# Mutating a nanobody against a DUF503 domain-containing protein

The starting design was a nanobody (VHH) modelled against a DUF503 domain-containing protein from an Armatimonadota bacterium.

Target sequence: MRPLPGRLLSRPVATVGVLELTFRLEGCRSLKAKRQVLRSLIDRLRHRYEVSVAELEHQDAWDLTTIGVAVISANATLVRRMLDDLVDYADGSTDAELIEVHTELFGAGD

Starting nanobody: QVQLQESGGGLVQAGESLRLSCAASGGTFSIKIMGWFRQAPGKEREFVASITKGRVLIYAMDFVKGRFTISRDNSKNTLYLQMNSLKPEDTAVYYCAARVSPRVSWLPERFDYWGQGTQVTVSS

Every structure and binding effect described here came from computation, not experiment. Residues are numbered sequentially along each chain, without an antibody numbering scheme.

The nanobody sat across a strand and a helix of the target. Binder Leu57 and Tyr59 in CDR2, with framework Met61, paired backbone to backbone with the strand at target Ile99, Val101 and Thr103. CDR3 lay against the helix, which presented basic Arg80 and Arg81, acidic Asp84, Asp85 and Asp88, and nonpolar Leu83 and Val87. Each round mutated the best design so far, called the incumbent.

## Round 1: Trp106 to Asn

Binder Trp106 rested against target Leu19, Leu83, Asp84, Val87 and Thr103. Mutating it to Asn gave a far poorer predicted binder, and the starting design stayed. The variant could not be placed reliably. A small polar amide was probably a poor substitute for a ring on this largely nonpolar patch.

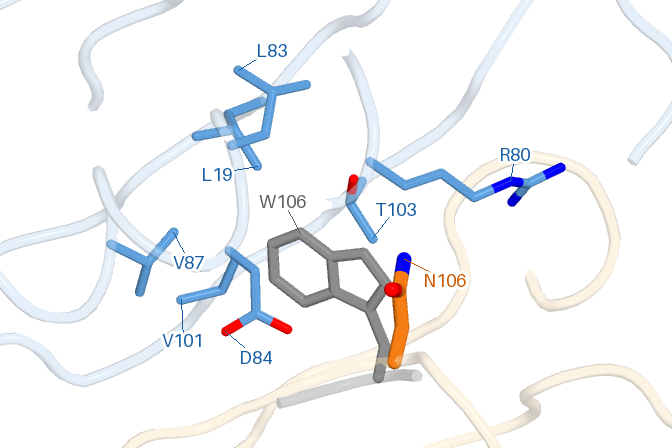
Trp106 to Asn laid onto the earlier pose, with the old side chain gray, the new one orange and target residues, including Leu19, Leu83 and Val87, blue. Only one of the repeated predictions is pictured each time, with dashes for its possible hydrogen bonds; some don't hold up in repeat predictions, and the text doesn't count them.

## Round 2: Leu57 to Trp and Tyr59 to Asp

Both binder residues hydrogen-bonded to the target strand through their backbones, and Tyr59 also touched target His102. The pair of mutations was predicted to be harmful and was dropped. No dependable pose emerged. Added bulk at 57 or an acid near target Glu100 might have disturbed the pairing, but the effects could not be separated.

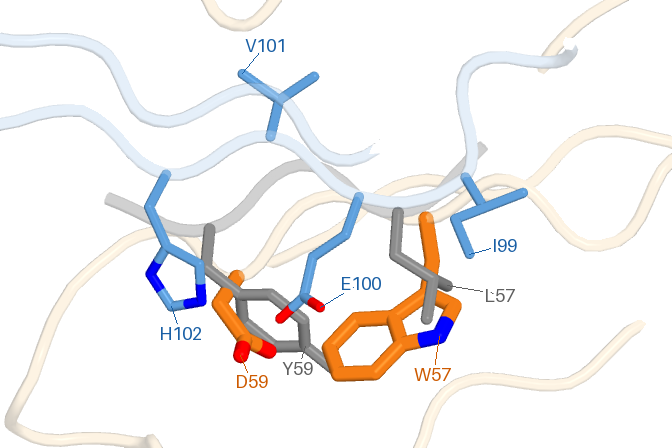
Leu57 to Trp and Tyr59 to Asp beside target Ile99, Glu100, Val101 and His102.

## Round 3: Val104 to Asp

Val104 in CDR3 leaned on target Val87. With Asp there, the nanobody was a much poorer predicted binder, so Val stayed. The binding geometry was uncertain, but the mutation plausibly traded a hydrophobic contact for repulsion from target Asp88 and Asp91.

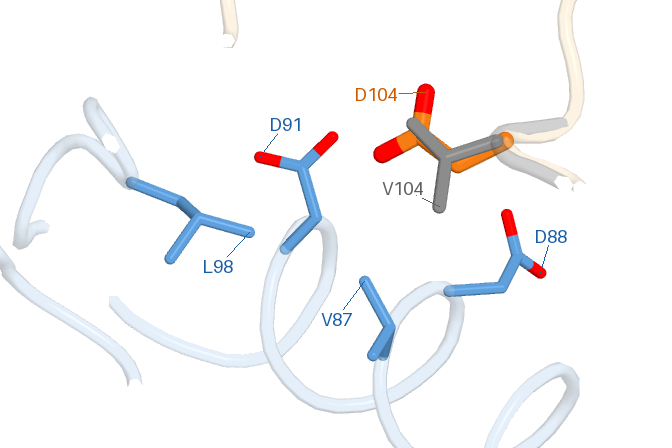
Val104 to Asp near target Val87, Asp88, Asp91 and Leu98.

## Round 4: Glu109 to Leu

Glu109 in CDR3 formed a salt bridge with target Arg81. The change to Leu was predicted to be harmful and was not kept. There was no trustworthy pose to inspect, leaving loss of the charge pair as the simplest guess.

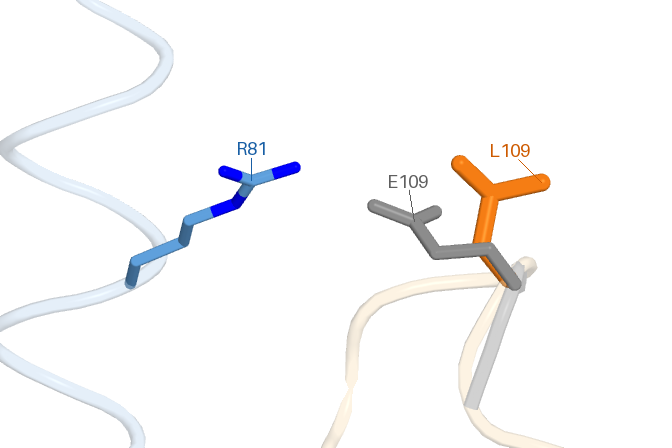
Glu109 to Leu laid onto the earlier pose, beside target Arg81.

## Round 5: Arg103 to Lys and Trp106 to Asn

Binder Arg103 made salt bridges with target Asp84, Asp85 and Asp88, while Trp106 covered the patch around target Leu83. The double mutant was a poorer predicted binder, and the incumbent held. Its placement was unresolved. Given round 1, Asn106 was the likelier culprit, although the setback here was smaller.

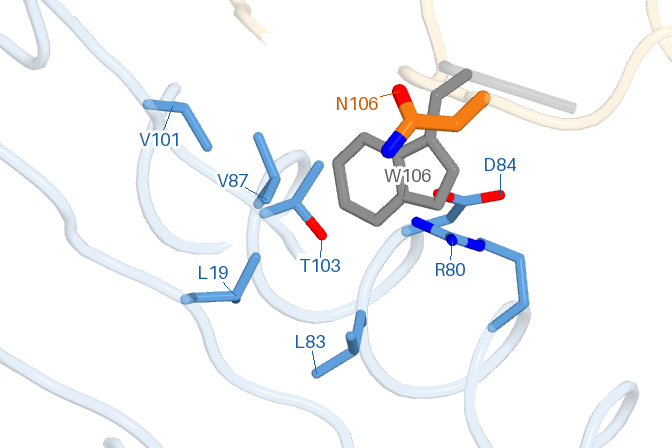
Trp106 to Asn among target Leu19, Leu83, Asp84, Val87 and Thr103.

## Round 6: Arg103 to Lys and Ser105 to Arg

Binder Ser105 hydrogen-bonded to target Asp84, one of the acids that Arg103 also engaged. Together these mutations were predicted to be harmful, and neither was retained. The model settled on no clear pose. Extra positive charge might have suited an acidic helix, but a long Arg may not have fitted where Ser did.

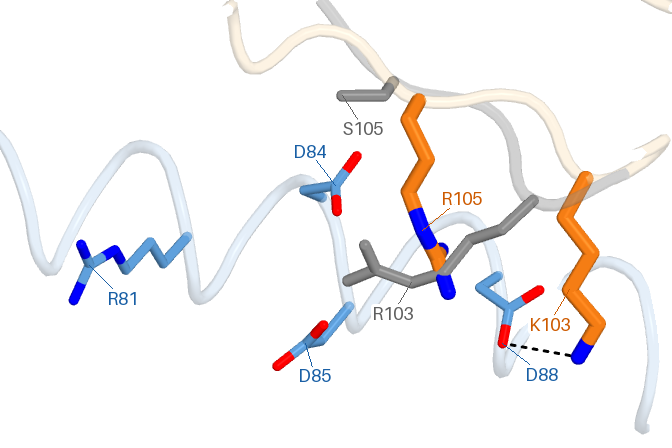
Arg103 to Lys and Ser105 to Arg near target Arg81, Asp84, Asp85 and Asp88.

## Round 7: Arg55 to Gln and Arg103 to Gly

Arg55 in CDR2 only grazed target Ile99, whereas binder Arg103 held its salt bridges to the helix. Replacing both produced a far better predicted binder, which became the incumbent.

Gln55 still just brushed Ile99, and Gly103 scarcely reached target Asp88. The gains lay elsewhere: binder Val104 added a backbone hydrogen bond to Asp88 and a contact with target Asp91, and framework Phe47 met target Thr103. Flexible glycine may have let CDR3 settle against the helix, outweighing the lost salt bridges, though this round alone could not divide the credit.

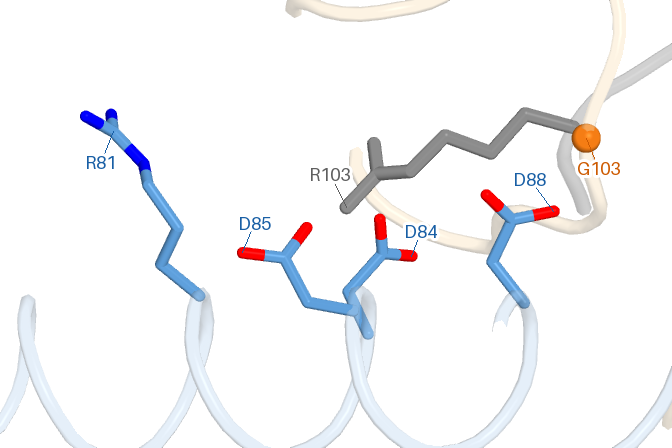
Arg103 to Gly beside target Arg81, Asp84, Asp85 and Asp88.

## Round 8: Tyr59 to Glu

In the new incumbent, binder Tyr59 lay against target Glu100 and His102 while its backbone paired with Val101 and Thr103. Glu was predicted to be very harmful and was discarded.

Glu59 kept those backbone bonds but lost the ring contacts and put a negative charge near Glu100. Binder Leu57 lost its bond to target Ile99, and the Phe47 contact and the touch of Val104 on target Asp91 also went. Repulsion and lost packing probably unsettled the wider interface.

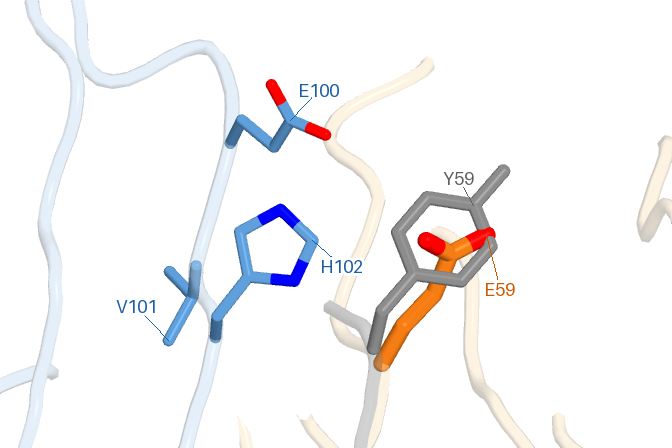
Tyr59 to Glu beside target Glu100, Val101 and His102.

## Round 9: Ile58 to Glu

Binder Ile58 sat against target Val101. The Glu variant was a far poorer predicted binder, so Ile remained. No reliable complex was obtained, but pressing a carboxylate against a nonpolar side chain would be expected to carry a desolvation cost.

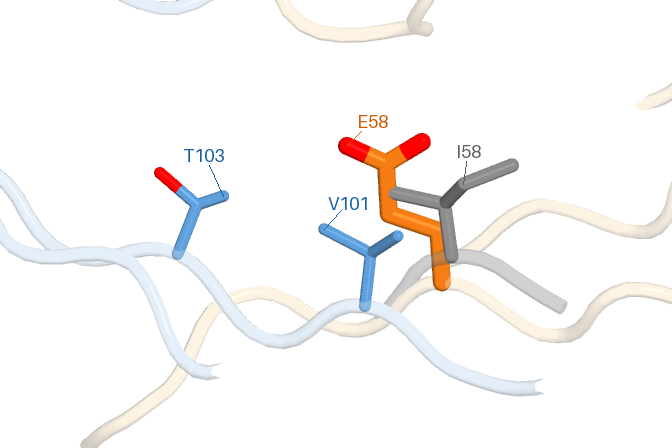
Ile58 to Glu near target Val101 and Thr103.

## Round 10: Ser105 to Trp

Binder Ser105 supplied a hydrogen bond to target Asp84. Trp in its place was predicted to be harmful and was set aside. The indole made only glancing contact with Asp84. Binder Val104 and Trp106 lost their backbone bonds to the helix, and binder Arg110 lost touch with Asp84, suggesting that the bulk displaced the loop.

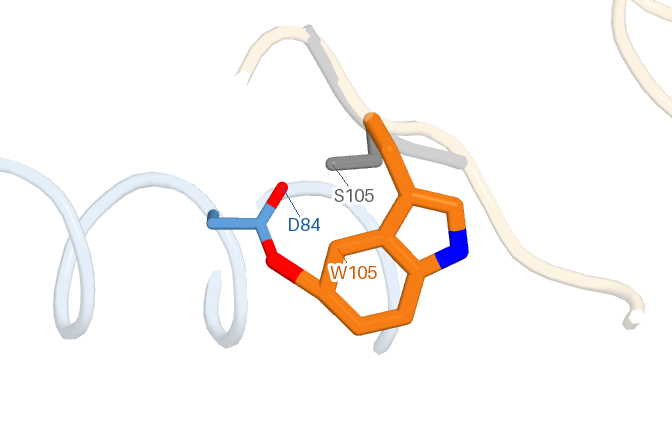
Ser105 to Trp beside target Asp84.

## Round 11: Tyr59 to Gly

This mutation removed the binder ring that touched target Glu100 and His102. The result was a much poorer predicted binder, and the incumbent stood. With no credible pose, the cause was conjectural: glycine offers no side-chain packing and tends to destabilize strands.

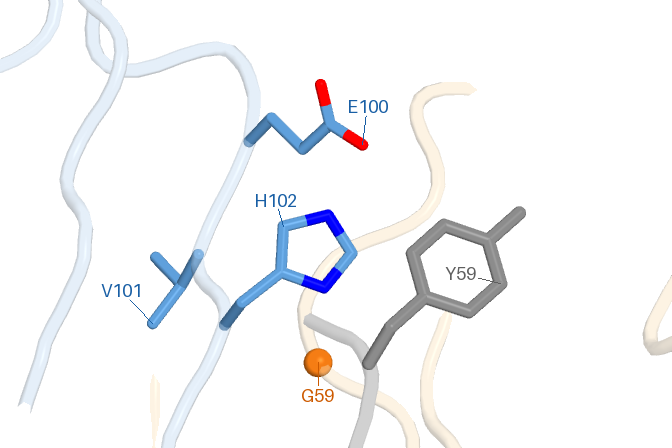
Tyr59 to Gly near target Glu100, Val101 and His102.

## Round 12: Trp106 to Phe

Binder Trp106 now contacted target Leu83, Asp84 and Thr103, with a backbone hydrogen bond to Asp84. Phe was predicted to be helpful and was carried forward.

Phe106 preserved all of these interactions, while binder Tyr59 lost its contact with target Glu100. The contacts did not explain the gain. The smaller ring may have fitted more easily while retaining the hydrophobic character that Asn lacked.

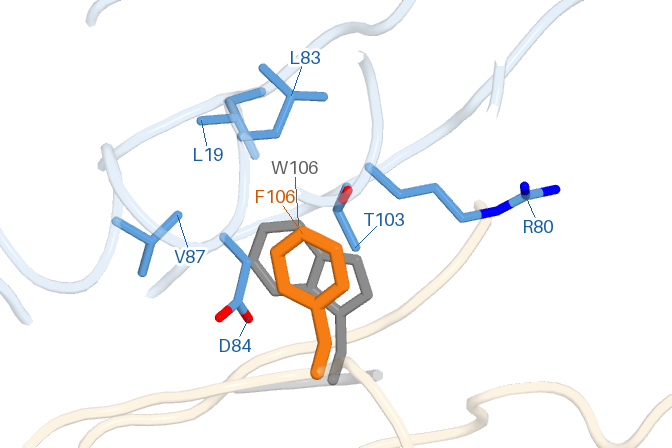
Trp106 to Phe among target Leu19, Leu83, Asp84, Val87 and Thr103.

## Round 13: Val104 to His and Phe106 to His

Binder Val104 touched target Val87 and Asp91, and Phe106 touched Leu83, Asp84 and Thr103. Histidine at both positions made a far poorer predicted binder, which was dropped.

The histidines kept those contacts and added more. His104 reached target Asp88 and Leu98 and hydrogen-bonded to Asp91, and His106 gained a hydrogen bond to Asp84, although binder Arg110 lost its contact there. The new bonds probably failed to repay the cost of burying polar rings against Leu83 and Val87. Neither mutation was tested alone.

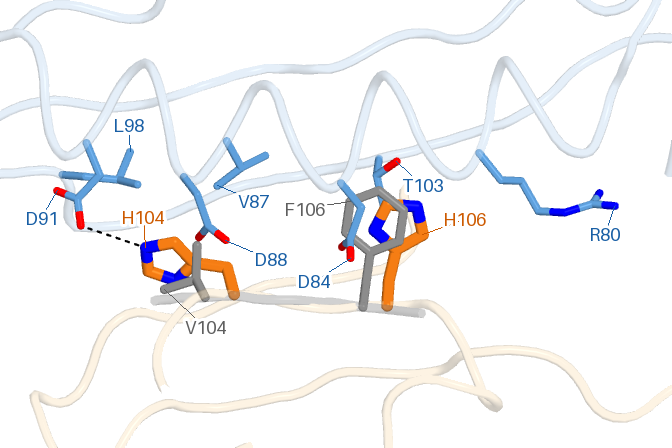
Val104 to His and Phe106 to His near target Asp84, Val87, Asp88, Asp91 and Leu98.

## Round 14: Tyr59 to Trp

Binder Tyr59 paired with the backbone of target Val101 and Thr103 and rested on His102. Enlarging it to Trp was predicted to be harmful, and the incumbent was unchanged.

Trp59 lay against target Val87 and Val101 instead, without the backbone pairing. Binder Glu109 regained its salt bridge with target Arg81, but Val104 lost its bond to target Asp88. The new contacts apparently did not make up for the lost hydrogen bonds.

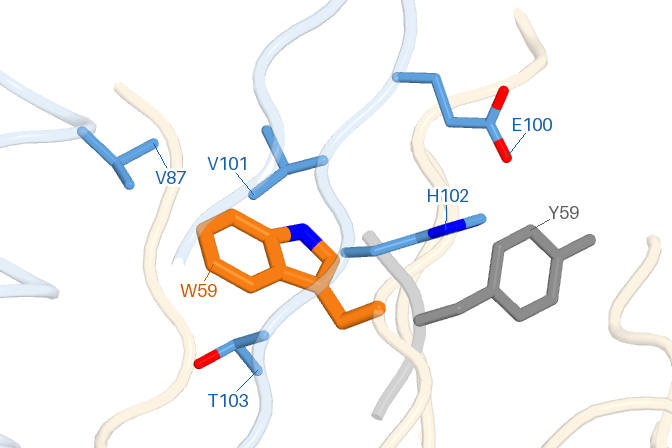
Tyr59 to Trp near target Val87, Val101, His102 and Thr103.

## Round 15: Ile58 to Tyr and Ser105 to Arg

Binder Ile58 contacted target Val101, and Ser105 bonded to target Asp84. The combination was predicted to be strongly harmful and was rejected. It could not be positioned with confidence. Either larger side chain could have crowded the interface, and crowding at 105 would agree with rounds 6 and 10.

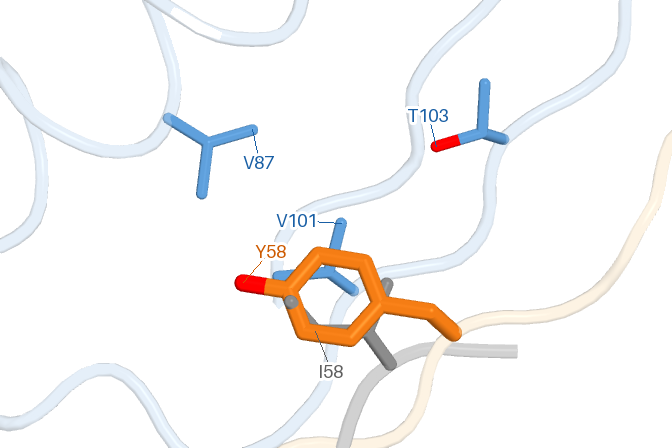
Ile58 to Tyr near target Val87, Val101 and Thr103.

## Round 16: Gly103 to Arg

Binder Gly103 made only faint contact with target Asp88. Restoring Arg gave a poorer predicted binder, so Gly stayed.

Arg103 lay against Asp88 without recovering its original salt bridges. Binder Phe106 gained a contact with target Leu19, but Val104 lost the Asp88 bond and Asp91 contact acquired in round 7. This single reversal supported the idea that Gly103 helped by letting its neighbor seat against the helix.

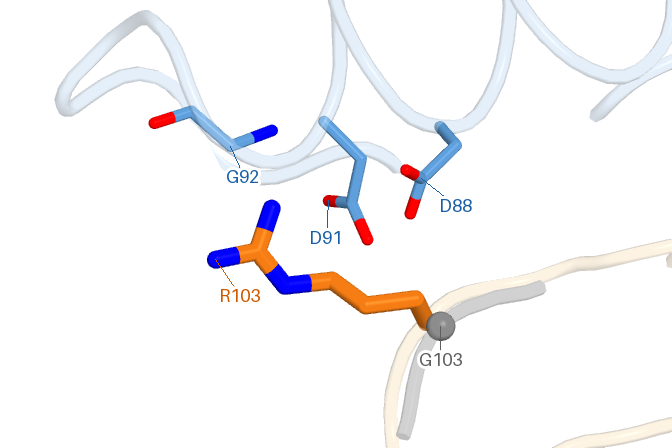
Gly103 to Arg beside target Asp88, Asp91 and Gly92.

## Round 17: Tyr59 to Arg

Binder Tyr59 still held the target strand through its backbone and touched His102. Arg was predicted to be very harmful there and was not adopted.

Arg59 kept those interactions and added a salt bridge with target Glu100 and a hydrogen bond to His102, while binder Glu109 paired with target Arg81. However, Val104 again lost its hold on target Asp88 and Asp91. The charge pairs may have been worth less than an aromatic ring and a well-seated CDR3.

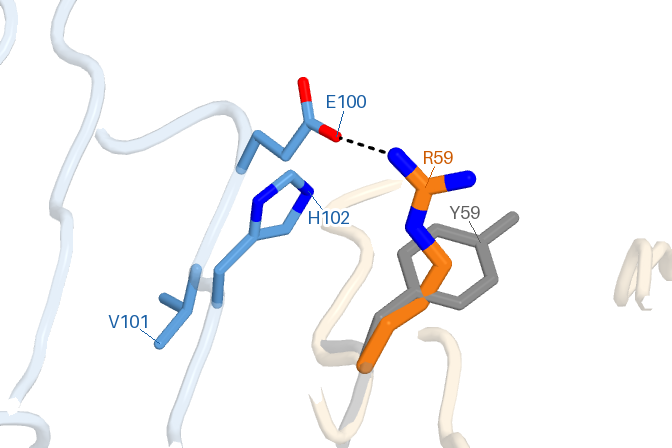
Tyr59 to Arg beside target Glu100, Val101 and His102.

## Round 18: Gln55 to Arg and Tyr59 to Trp

Binder Gln55 hardly reached target Ile99, while Tyr59 paired with the strand and touched target His102. The double mutant was a far better predicted binder and became the incumbent.

Arg55 formed a salt bridge with target Asp91 and a hydrogen bond to the backbone of Leu98. Trp59 nestled against target Val87 and Val101 and hydrogen-bonded to Thr103. The strand pairing shifted: binder Ile58 took over the backbone bond to target Ile99 from Leu57, which now lay against Leu98 and Ile99. Binder Phe47 and Val56 lost contact with target Thr103 and Leu98, respectively.

Trp59 alone had been unfavorable on the same incumbent, so Arg55 made the difference in its presence. Yet Arg55 had made almost no contact in the starting design. The two probably cooperated, with Arg55 anchoring a shifted strand that accommodated the indole.

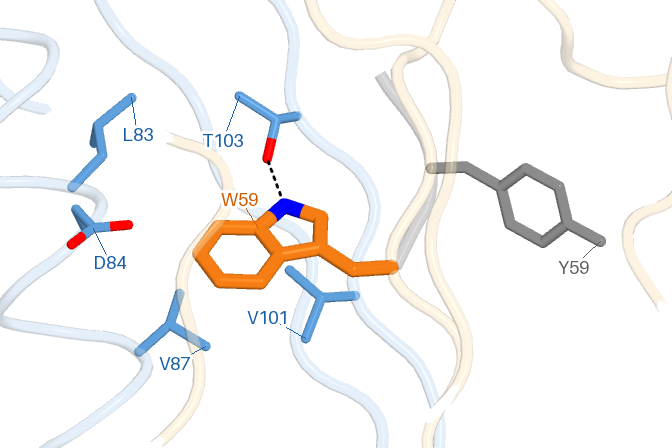
Tyr59 to Trp, with the old binder laid onto the new pose, near target Leu83, Val87, Val101 and Thr103.

## The resulting design and what the target wanted

The round 18 design was the best overall and a far better predicted binder than the start, with a confidently modelled interface. It carried Tyr59 to Trp, Arg103 to Gly and Trp106 to Phe, and position 55 had returned to Arg.

Final nanobody: QVQLQESGGGLVQAGESLRLSCAASGGTFSIKIMGWFRQAPGKEREFVASITKGRVLIWAMDFVKGRFTISRDNSKNTLYLQMNSLKPEDTAVYYCAARVSPGVSFLPERFDYWGQGTQVTVSS

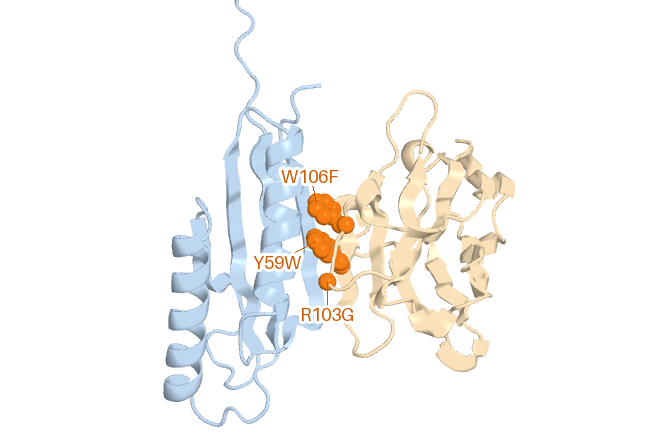
The whole final complex, with the target pale blue, the binder pale orange and the side chains that differ from the start as orange spheres.

Along the target strand, the predictions favored backbone pairing, finally supplied by binder Ile58, Ala60 and Asp62, supported by nonpolar side chains at 57 and 58. Position 59 wanted an aromatic ring. Trp against target Val87 and Val101 did best, but only with Arg55 reaching target Asp91. Variants with a charge or Gly at 59, or with Glu or Tyr at 58, were poorer predicted binders.

Along the helix, the predictions favored Gly at binder position 103, a compact hydrophobic Val at 104, a small hydrogen-bonding Ser at 105 and a nonpolar ring at 106, with Phe ahead of Trp. This loop offered backbone hydrogen bonds to target Asp84 and Asp88, while binder Leu107 covered target Arg80 and Arg81 and binder Arg110 paired with Asp84. Glu was preferred to Leu at 109 in the starting design.

The predictions argued against bulk at 105, polar side chains at 104 and 106, and adding positive charge simply because the target surface was acidic. They favored close backbone fit and covered hydrophobic patches, with charged side chains placed where they supported that fit.